# Fitting a helical minibinder to ribosomal protein uL22c

How can a small helical protein grip a site built largely from loops, where greasy side chains sit among acidic groups and exposed backbone? Covering the nonpolar surface is favorable, but any polar group buried along with it needs a partner to replace water. This is the problem posed by uL22c, a large ribosomal subunit protein from flowering plants (Mesangiospermae).

Target sequence: MIKRKNSCSSTEVKVLAQHICMSVFKARRVIDQIRGRSYEETLRILELMPYRASYPILKMVYSAASNASHNMGWDEADLFLSKAEVNGGAIVKKLRPRARGRSFPIKRPTCHITIVLDVI

Starting binder, 83 residues: SEELEDAALARYMSPGEVRAAMREAVEAKARGERLSVRFMRRVIARHARGYGEMSEEELYMVIKALRRRLAAYFEEQQRRAQQ

Backbone model:
């Protein structure tokens, strides 16, 4: 669930996505491209990016901006990513049945993504 | 920093001028207007008697200080609406 935290008198909108089924490495590659950029530039980068990892991040950024404009009245043209971080999460191990009765372990990496939008 | 922004606000706007600017911004948001930098500049120009003495840097500090006060107001209104 996306959580927004706005401390007292802060103009920031923080979005945290936990337990994203994505390796921290793939998520960080996307996040490093958008850290510090304006909202509009971030959207352009994410929309043109060929990685599947960009779509969940695009949804996070879009949702945060929509909340900022709806709740605070900010103009989206004035928004920028003041913080963008990725932290590693648990690795989920699963056994998948295969033909001939053999099971193979599958590792599913997770991460947590934090995005903070601020207004100029 | 927030301290510098608050100092700029206090230097150039009286509490009454701040209240008037905030009221106008709150009403504009209620009408569906965006509180853009351009809008904030106009609101400050209308209400702050010290407007002509501000440098561009100081003007942006005042904008940021007012935005923080507006954010606190809107956040409190949202909290009360959820009760």
């Amino acid at each position: 669930m996306i959580k927004r935290k706005n401390s007292c008198s802060s103009t920031e909108v923080k979005v945290l996505a936990q337990h994203i089924c994505m390796s921290v490495f793939k998520a960080r590659r996307v996040i490093d491209q958008i850290r510090g950029r304006s909202y509009e530039e971030t959207l352009r980068i994410l929309e043109l990016m060929p990685y599947r990892a960009s779509y969940p991040i695009l949804k996070m950024v879009y949702s945060a901006a929509s909340n900022a404009s709806h709740n605070m009245g900010w103009d989206e043209a004035d928004l920028f990513l003041s913080k963008a971080e990725v932290n590693g999460g648990a690795i989920v191990k699963k056994l998948r049945p295969r033909a001939r009765g053999r099971s193979f372990p599958i590792k599913r990496p997770t991460c947590h993504i934090t995005i903070v939008l601020d207004v100029i | 920093s927030e301290e510098l922004e608050d100092a700029a606000l206090a230097r150039y706007m009286s509490p009454g001028e701040v209240r008037a600017a905030m009221r106008e911004a709150v009403e504009a948001k209620a009408r569906g207007e965006r509180l853009s930098v351009r809008f904030m500049r106009r609101v400050i120009a209308r209400h702050a008697r010290g407007y002509g003495e501000m440098s561009e840097e100081e003007l942006y500090m005042v904008i940021k200080a007012l935005r923080r006060r507006l954010a606190a107001y809107f956040e409190e209104q949202q909290r009360r609406a959820q009760q």

The binder meets the target through its second helix, the following loop, the start of its third helix and one face of its fourth. Each variant is made from the best design so far and compared with it. All structures and changes in binding are computed, and none has been checked by experiment.

## 1. A72H

Is A72H predicted to impair binding to the target?

Prediction: Yes, severely. Binder Ala72, in the fourth helix, makes no steady target contact, yet with histidine there the binder cannot be placed reliably. The larger ring may crowd the nearby target loop. Alanine stays.

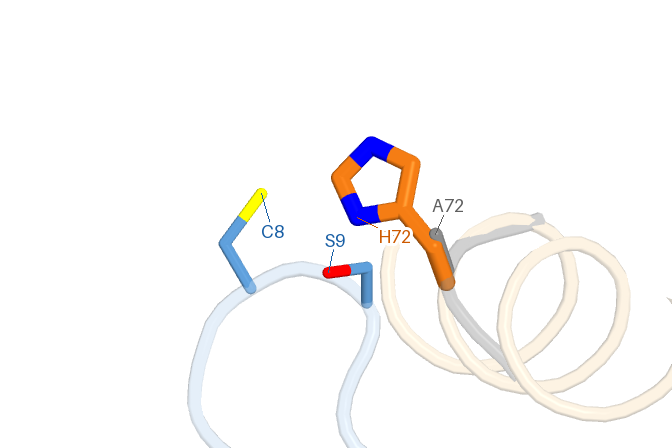
A72H laid onto the earlier pose near target Cys8 and Ser9, with the old side chain gray, the new one orange and target residues blue. The close-ups each come from a single predicted structure, whose polar contacts are dashed; a bond that most other predictions lack is treated as absent in the text.

## 2. E33N/R68P

With E33N/R68P, does the modelled binder become less sticky toward the target?

Prediction: Yes, far less sticky, and both mutations are dropped. Binder Glu33, in the loop, only grazes target Gly73, while binder Arg68 brushes target Ser9 and Thr11. The variant has no dependable bound arrangement. Proline lacks a backbone NH and may disrupt the fourth helix, although its effect is not isolated.

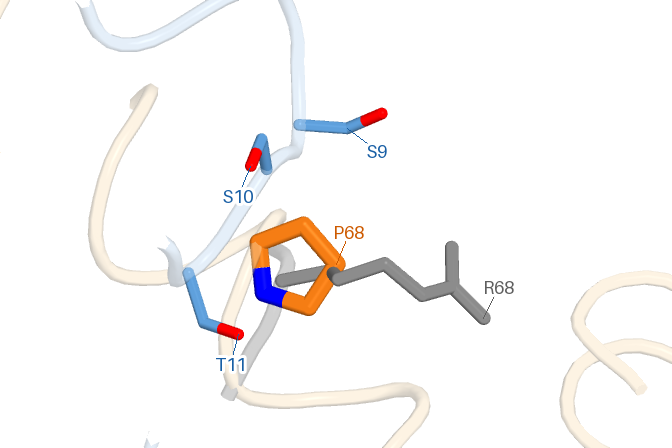
R68P laid onto the earlier pose beside target Ser9, Ser10 and Thr11.

## 3. L35N

Is L35N expected to render the binder less effective at binding?

Prediction: Yes, much less effective. Leu35 in the binder's loop forms a backbone-to-backbone hydrogen bond with target Gly73 and rests against both it and Trp74. With asparagine, no convincing complex emerges. A small polar amide is probably a poor cover for the tryptophan ring, so leucine remains.

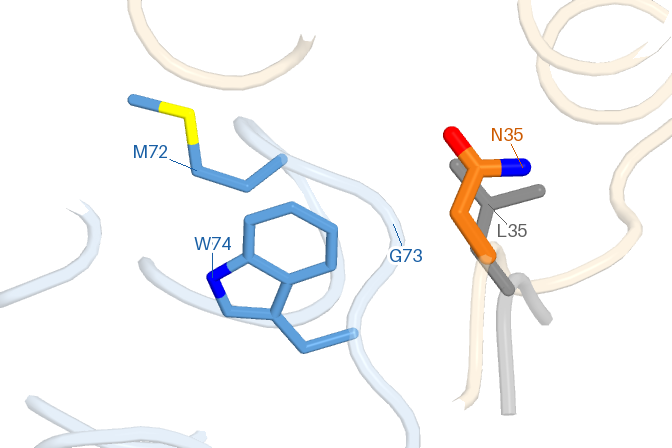
L35N overlaid on the earlier pose with target Met72, Gly73 and Trp74.

## 4. R67F

Does R67F lose or gain predicted affinity relative to the best design so far?

Prediction: It gains affinity and is carried forward. Arg67, in the binder's fourth helix, lies against target Trp74 and Val119, forms a salt bridge with Asp78 and hydrogen-bonds to the Ile120 backbone. Phenylalanine gives up the polar links but contacts all three hydrophobic residues.

Binder Tyr60 and Ile63 also settle against target Ile120, and binder Lys64 against target Thr11, while binder Gln78 loses its packing with target Asn71. Broader nonpolar contact plausibly outweighs the lost bonds.

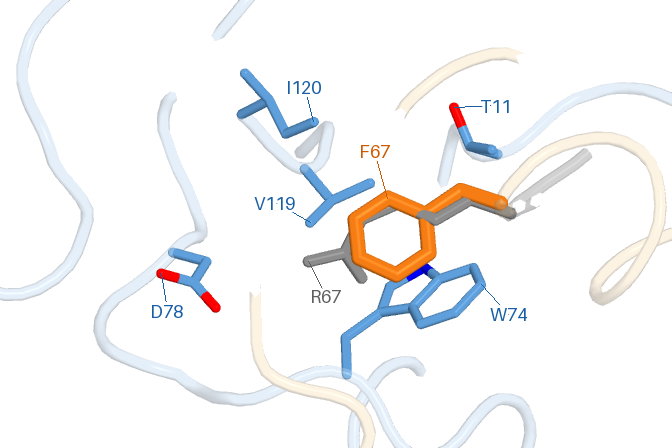
R67F among target Thr11, Trp74, Asp78, Val119 and Ile120.

## 5. V37K

Does V37K impair modelled binding?

Prediction: Yes, binding is greatly impaired. Val37, in the binder's third helix, hydrogen-bonds through its backbone to target Asp78 and nestles against Asp78 and Ile120. Lysine leaves the binder's position uncertain. A positive charge near aspartate looks attractive, but this spot seems to need a compact nonpolar group. Valine is retained.

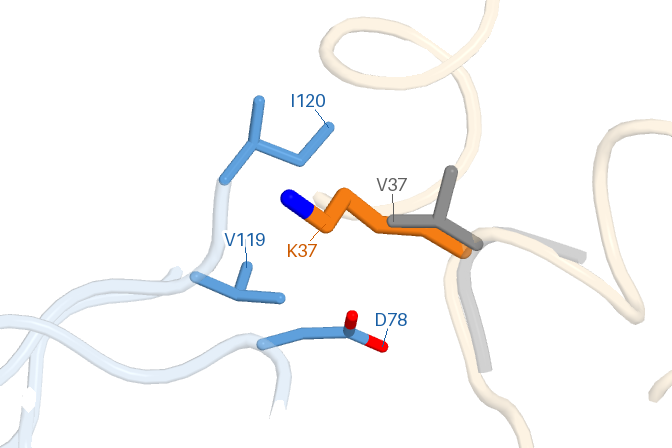
V37K superimposed on the earlier pose near target Asp78, Val119 and Ile120.

## 6. R34K

With R34K, is the binder predicted to become less sticky?

Prediction: No, it becomes stickier, and R34K joins R67F. Arg34 in the binder's loop touches target Ser69 and Asp75 and hydrogen-bonds to the Ser69 backbone. Lysine likewise bonds to that serine and lies against the aspartate. Its smaller charged tip may fit more easily, but such similar contacts do not settle the reason.

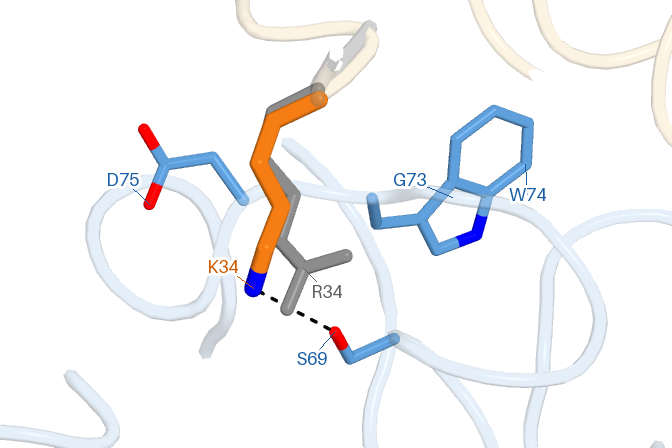
R34K beside target Ser69, Gly73, Trp74 and Asp75.

## 7. R68V

Does R68V render the modelled binder less effective?

Prediction: No, it is about equally effective. Both arginine and valine at this fourth-helix position contact target Thr11, which suggests that neither length nor positive charge matters much here. With no clear gain, the binder keeps Arg68.

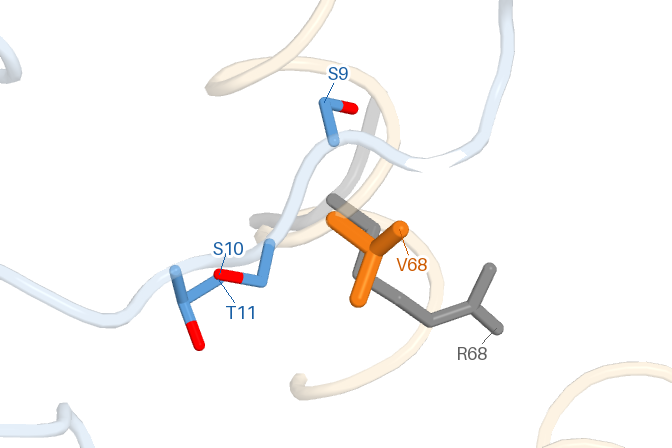
R68V next to target Ser9, Ser10 and Thr11.

## 8. V37K

Now that the binder carries Lys34, does V37K lose or gain computed affinity?

Prediction: It again loses a great deal. Binder Val37 still holds target Asp78 and Ile120, and lysine again yields no trustworthy complex. The nearby loop mutation apparently does nothing to accommodate a long, charged side chain, and valine stays.

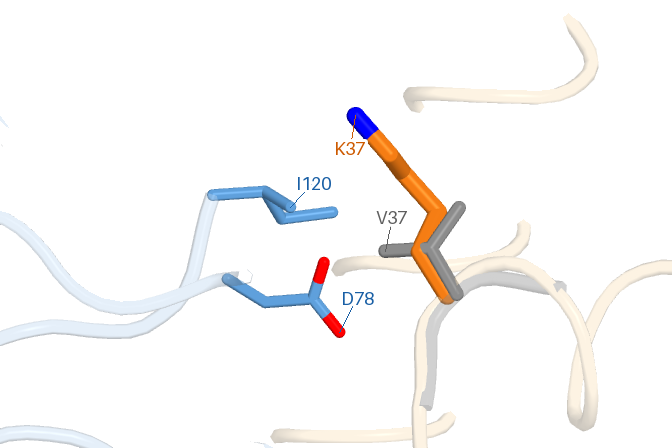
V37K laid onto the earlier pose with target Asp78 and Ile120.

## 9. R68W/A71F

Is R68W/A71F expected to impair binding?

Prediction: Yes, severely, and the pair is set aside. Binder Arg68 touches target Thr11, while binder Ala71, a helical turn away, tucks among target Ser10, Thr11, Met72 and Trp74. With both rings added, no reliable docking is found. Overfilling the space around the alanine is a likely cause, though either mutation could contribute.

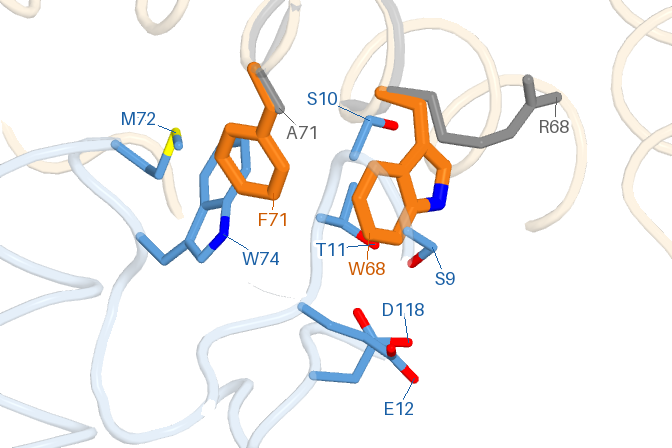
R68W/A71F overlaid on the earlier pose amid target Ser9, Ser10, Thr11, Glu12, Met72, Trp74 and Asp118.

## 10. L70W

With L70W, does the modelled binder become less sticky?

Prediction: No, it is about equally sticky. Leu70, in the binder's fourth helix, only skims target Trp74. Tryptophan presses against that residue and hydrogen-bonds to the target's Met72 backbone, and binder Phe74 reaches target Asn71. However, binder Leu35, Lys64 and Glu75 lose packing with target Trp74, Thr11 and Met72, respectively. Gains and losses appear to cancel, and leucine is kept.

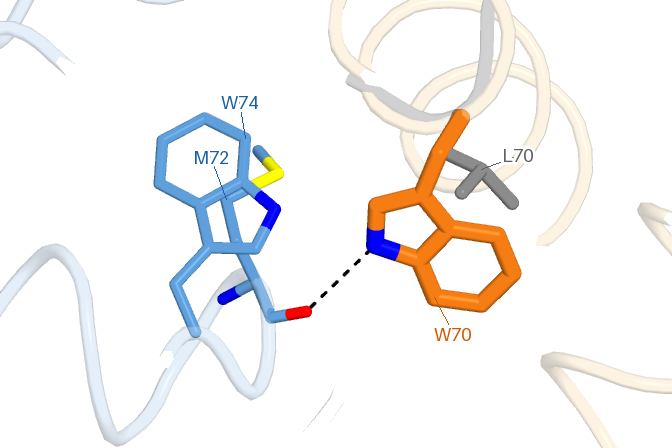
L70W beside target Met72 and Trp74.

## 11. F67N

Is F67N predicted to make the binder less effective?

Prediction: Yes, far less effective. Binder Phe67 covers target Trp74, Val119 and Ile120, which asparagine hardly reaches. Binder Leu35 also slips off target Trp74, and binder Lys64 loses its contact with target Thr11 and its salt bridge to Asp118. Asparagine seems too short and polar for this hydrophobic patch and is not adopted.

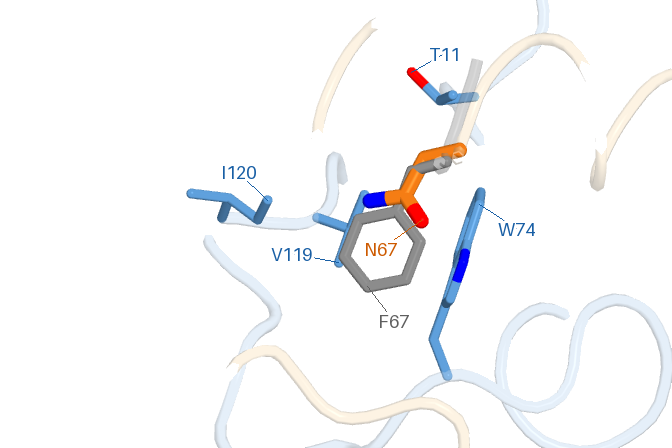
F67N with target Thr11, Trp74, Val119 and Ile120.

## 12. K34R/I63K

Does K34R/I63K lose or gain predicted affinity?

Prediction: It loses heavily, and neither mutation is kept. Binder Arg34 preserves the contacts with target Ser69 and Asp75. In the fourth helix, Lys63 trades isoleucine's packing against target Ile120 for a hydrogen bond to its backbone, and binder Val37 loses touch with that residue. Binder Lys64 shifts its hydrogen bonding from target Val119 to Thr11. Poorer hydrophobic coverage may be responsible, but K34R also undoes an earlier gain, so the cost cannot be assigned to one mutation.

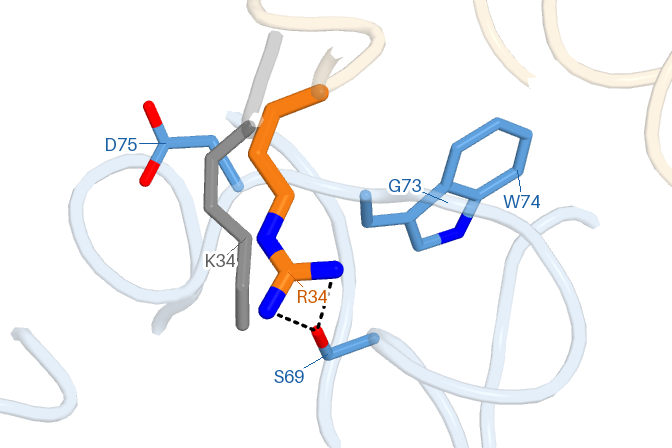
K34R near target Ser69, Gly73, Trp74 and Asp75.

## 13. F67R/E75H

Does F67R/E75H impair computed binding?

Prediction: No, it improves binding, and both mutations are carried forward. Binder Arg67 restores the salt bridge to target Asp78 and the bond to the Ile120 backbone while still lying against Trp74 and Val119. Further along the helix, Glu75's contact with target Met72 gives way to a histidine that touches target Cys8 and hydrogen-bonds to the Ser10 backbone. Binder Ile63 releases target Ile120, and binder Lys64 releases target Thr11 and Asp118.

Since phenylalanine outperforms arginine in variant 4, histidine's hold on the target's N-terminal loop is a tempting explanation, but no variant tests E75H alone.

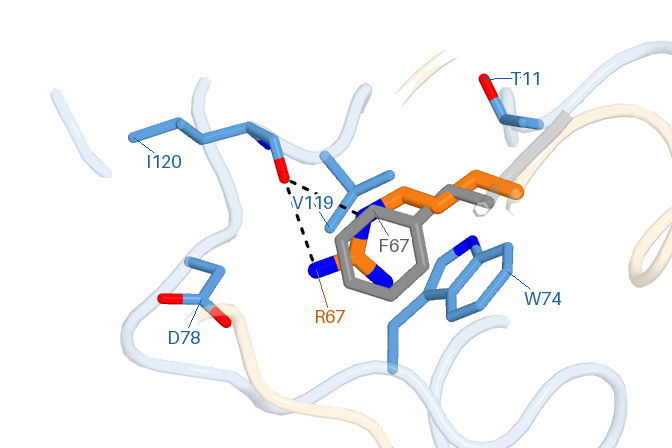
F67R among target Thr11, Trp74, Asp78, Val119 and Ile120.

## 14. K29R

With K29R, is the binder expected to become less sticky?

Prediction: Yes, less sticky. Lys29, in the binder's second helix, hydrogen-bonds to the backbone of target His70 and lies across Met72 and Gly73. Arginine keeps all this and adds a bond to the target's Asn71 backbone, so the contacts do not explain the decline. Lysine stays.

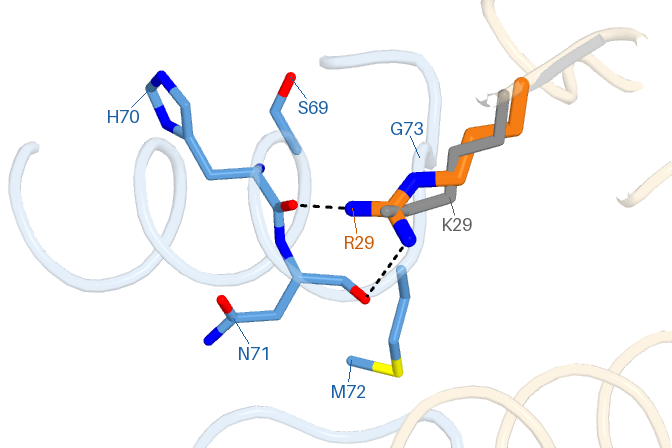
K29R alongside target Ser69, His70, Asn71, Met72 and Gly73.

## 15. S36K/R67L

Does S36K/R67L render the modelled binder less effective?

Prediction: Yes, much less effective, and the pair is discarded. Ser36 in the binder's loop sits against target Asp75, and binder Arg67 spans the hydrophobic patch and target Asp78. The variant has no well-defined placement. Leucine cannot make arginine's polar bonds, but neither can the well-tolerated phenylalanine. Leucine's shorter reach or crowding by lysine could be the cause.

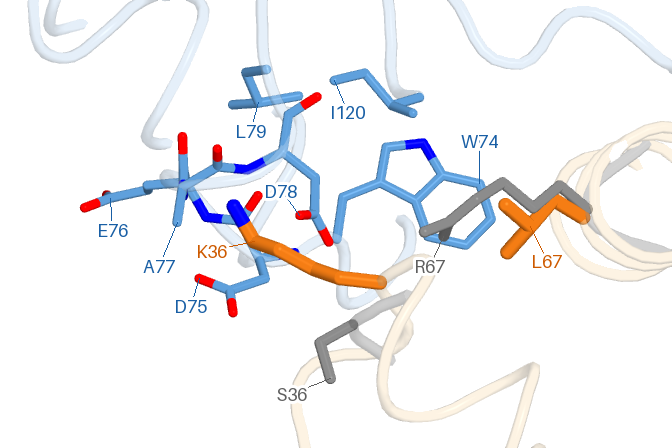
S36K/R67L superimposed on the earlier pose with target Trp74 through Leu79 and Ile120.

## 16. K29Y/F74Y

Does K29Y/F74Y lose or gain computed affinity against the best design so far?

Prediction: It loses a great deal and is not kept. Binder Tyr29 retains the bond to the target's His70 backbone and the contact with Gly73, but loses Met72. Binder Tyr74, in the fourth helix, meets target Met72 as phenylalanine does. Lost packing or a hydroxyl beside the greasy methionine may hurt, though these small changes hardly account for so large a drop.

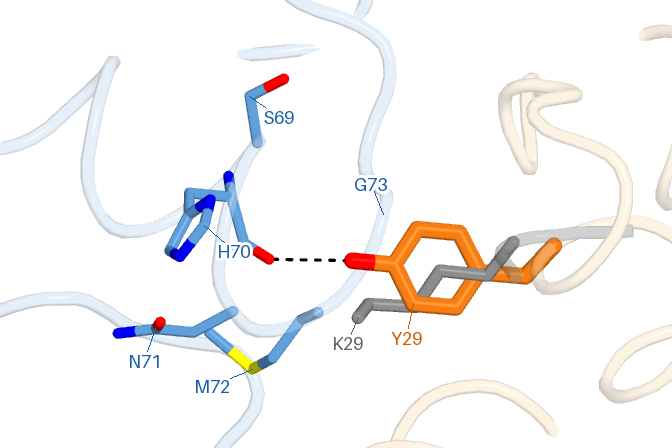
K29Y beside target Ser69 through Gly73.

## 17. K29H/V62I

Is K29H/V62I predicted to impair binding?

Prediction: No, binding is left about intact. Binder His29 touches target Gly73 but gives up His70 and Met72, while position 62 in the fourth helix has no lasting target contact with either side chain. Lysine's hydrogen bond may be dispensable, unless isoleucine compensates from within the binder. Neither mutation is taken up.

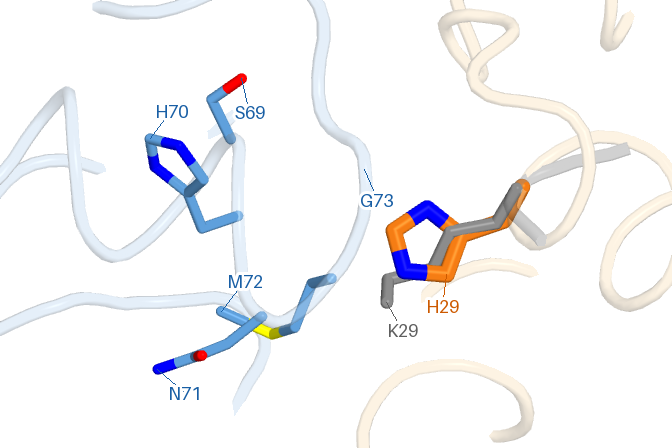
K29H near target Ser69 through Gly73.

## 18. A72G

With A72G, does the modelled binder become less sticky?

Prediction: Yes, less sticky. Binder Ala72 now rests on target Ser9, which glycine scarcely reaches. Removing the methyl group may also loosen the helix. Together with A72H, this suggests a position suited to a small, helix-favoring side chain, and alanine remains.

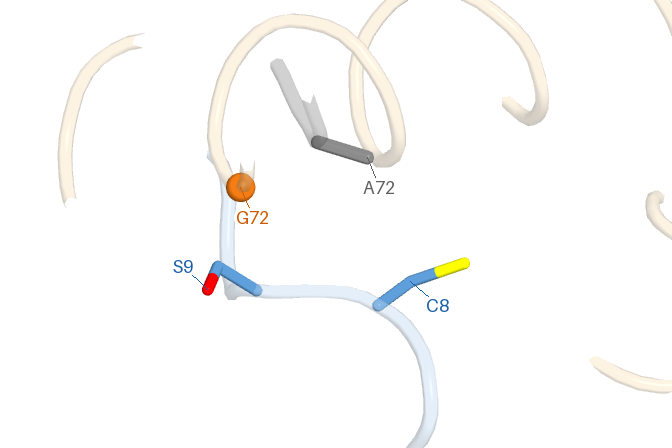
A72G next to target Cys8 and Ser9.

## 19. L35F

Is L35F expected to render the binder less effective?

Prediction: Yes, less effective. Phenylalanine keeps leucine's backbone bond to target Gly73 and its packing against Gly73 and Trp74, and also reaches Met72. Binder Lys34 and Ala71 gain contacts too, but binder Val37 no longer nestles against target Asp78 and Ile120. The larger ring may shift the loop at that valine's expense. Leucine is retained.

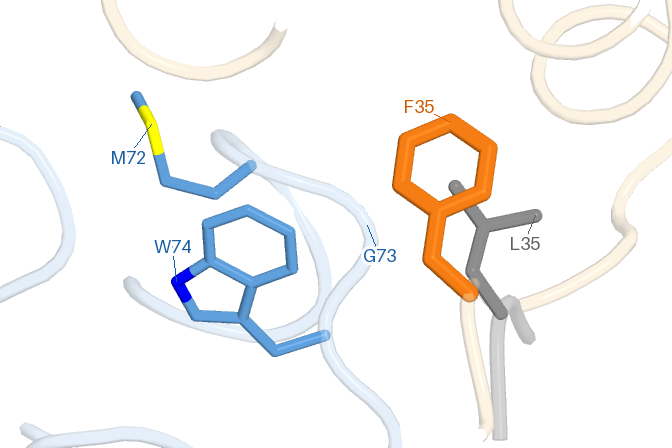
L35F with target Met72, Gly73 and Trp74.

## What this target wants from a binder

The best design overall is variant 13, which is predicted to bind far better than the start. It differs only by R34K/E75H, because position 67 has returned to arginine.

Final sequence: SEELEDAALARYMSPGEVRAAMREAVEAKARGEKLSVRFMRRVIARHARGYGEMSEEELYMVIKALRRRLAAYFHEQQRRAQQ

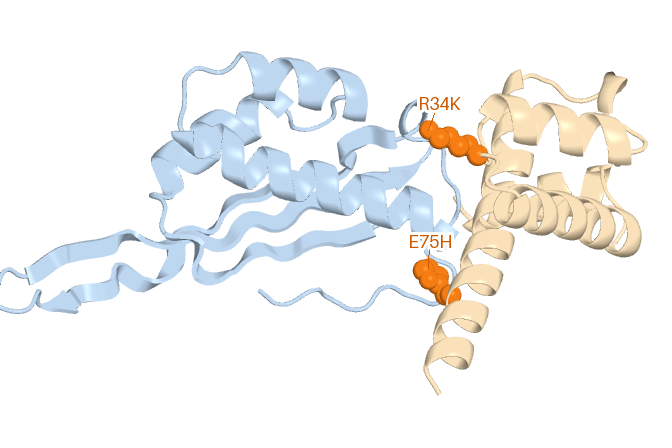
The whole final complex, with the target pale blue, the binder pale orange and the side chains changed by R34K/E75H as orange spheres.

The predictions favor a binder loop that follows the target closely from Gly73 to Asp78. Binder Leu35 and Val37 each pair a backbone hydrogen bond with a modest aliphatic side chain. Lysine is preferred over arginine at binder position 34, where it forms a salt bridge with target Asp75 in the final model. Binder Lys29 caps the target's His70 backbone, and no tested replacement improves on it.

On the binder's fourth helix, position 67 favors a side chain large enough to cover target Trp74 and Val119, either phenylalanine or arginine, the latter also pairing with target Asp78. Binder Phe74 covers target Met72. Binder Ala71, Ala72 and His75 line the target's N-terminal loop, although the evidence for histidine comes only alongside Arg67. Binder positions 68 and 70 tolerate some change.

The predictions argue against asparagine at binder positions 35 and 67, lysine at 37, a larger ring at 35, and histidine or glycine at 72. Paired mutations also cast doubt on lysine at 63, proline at 68 and bulk at 71. Extra contacts alone are a poor guide, and the modelled site favors designs that keep its hydrophobic residues covered and its exposed backbone paired.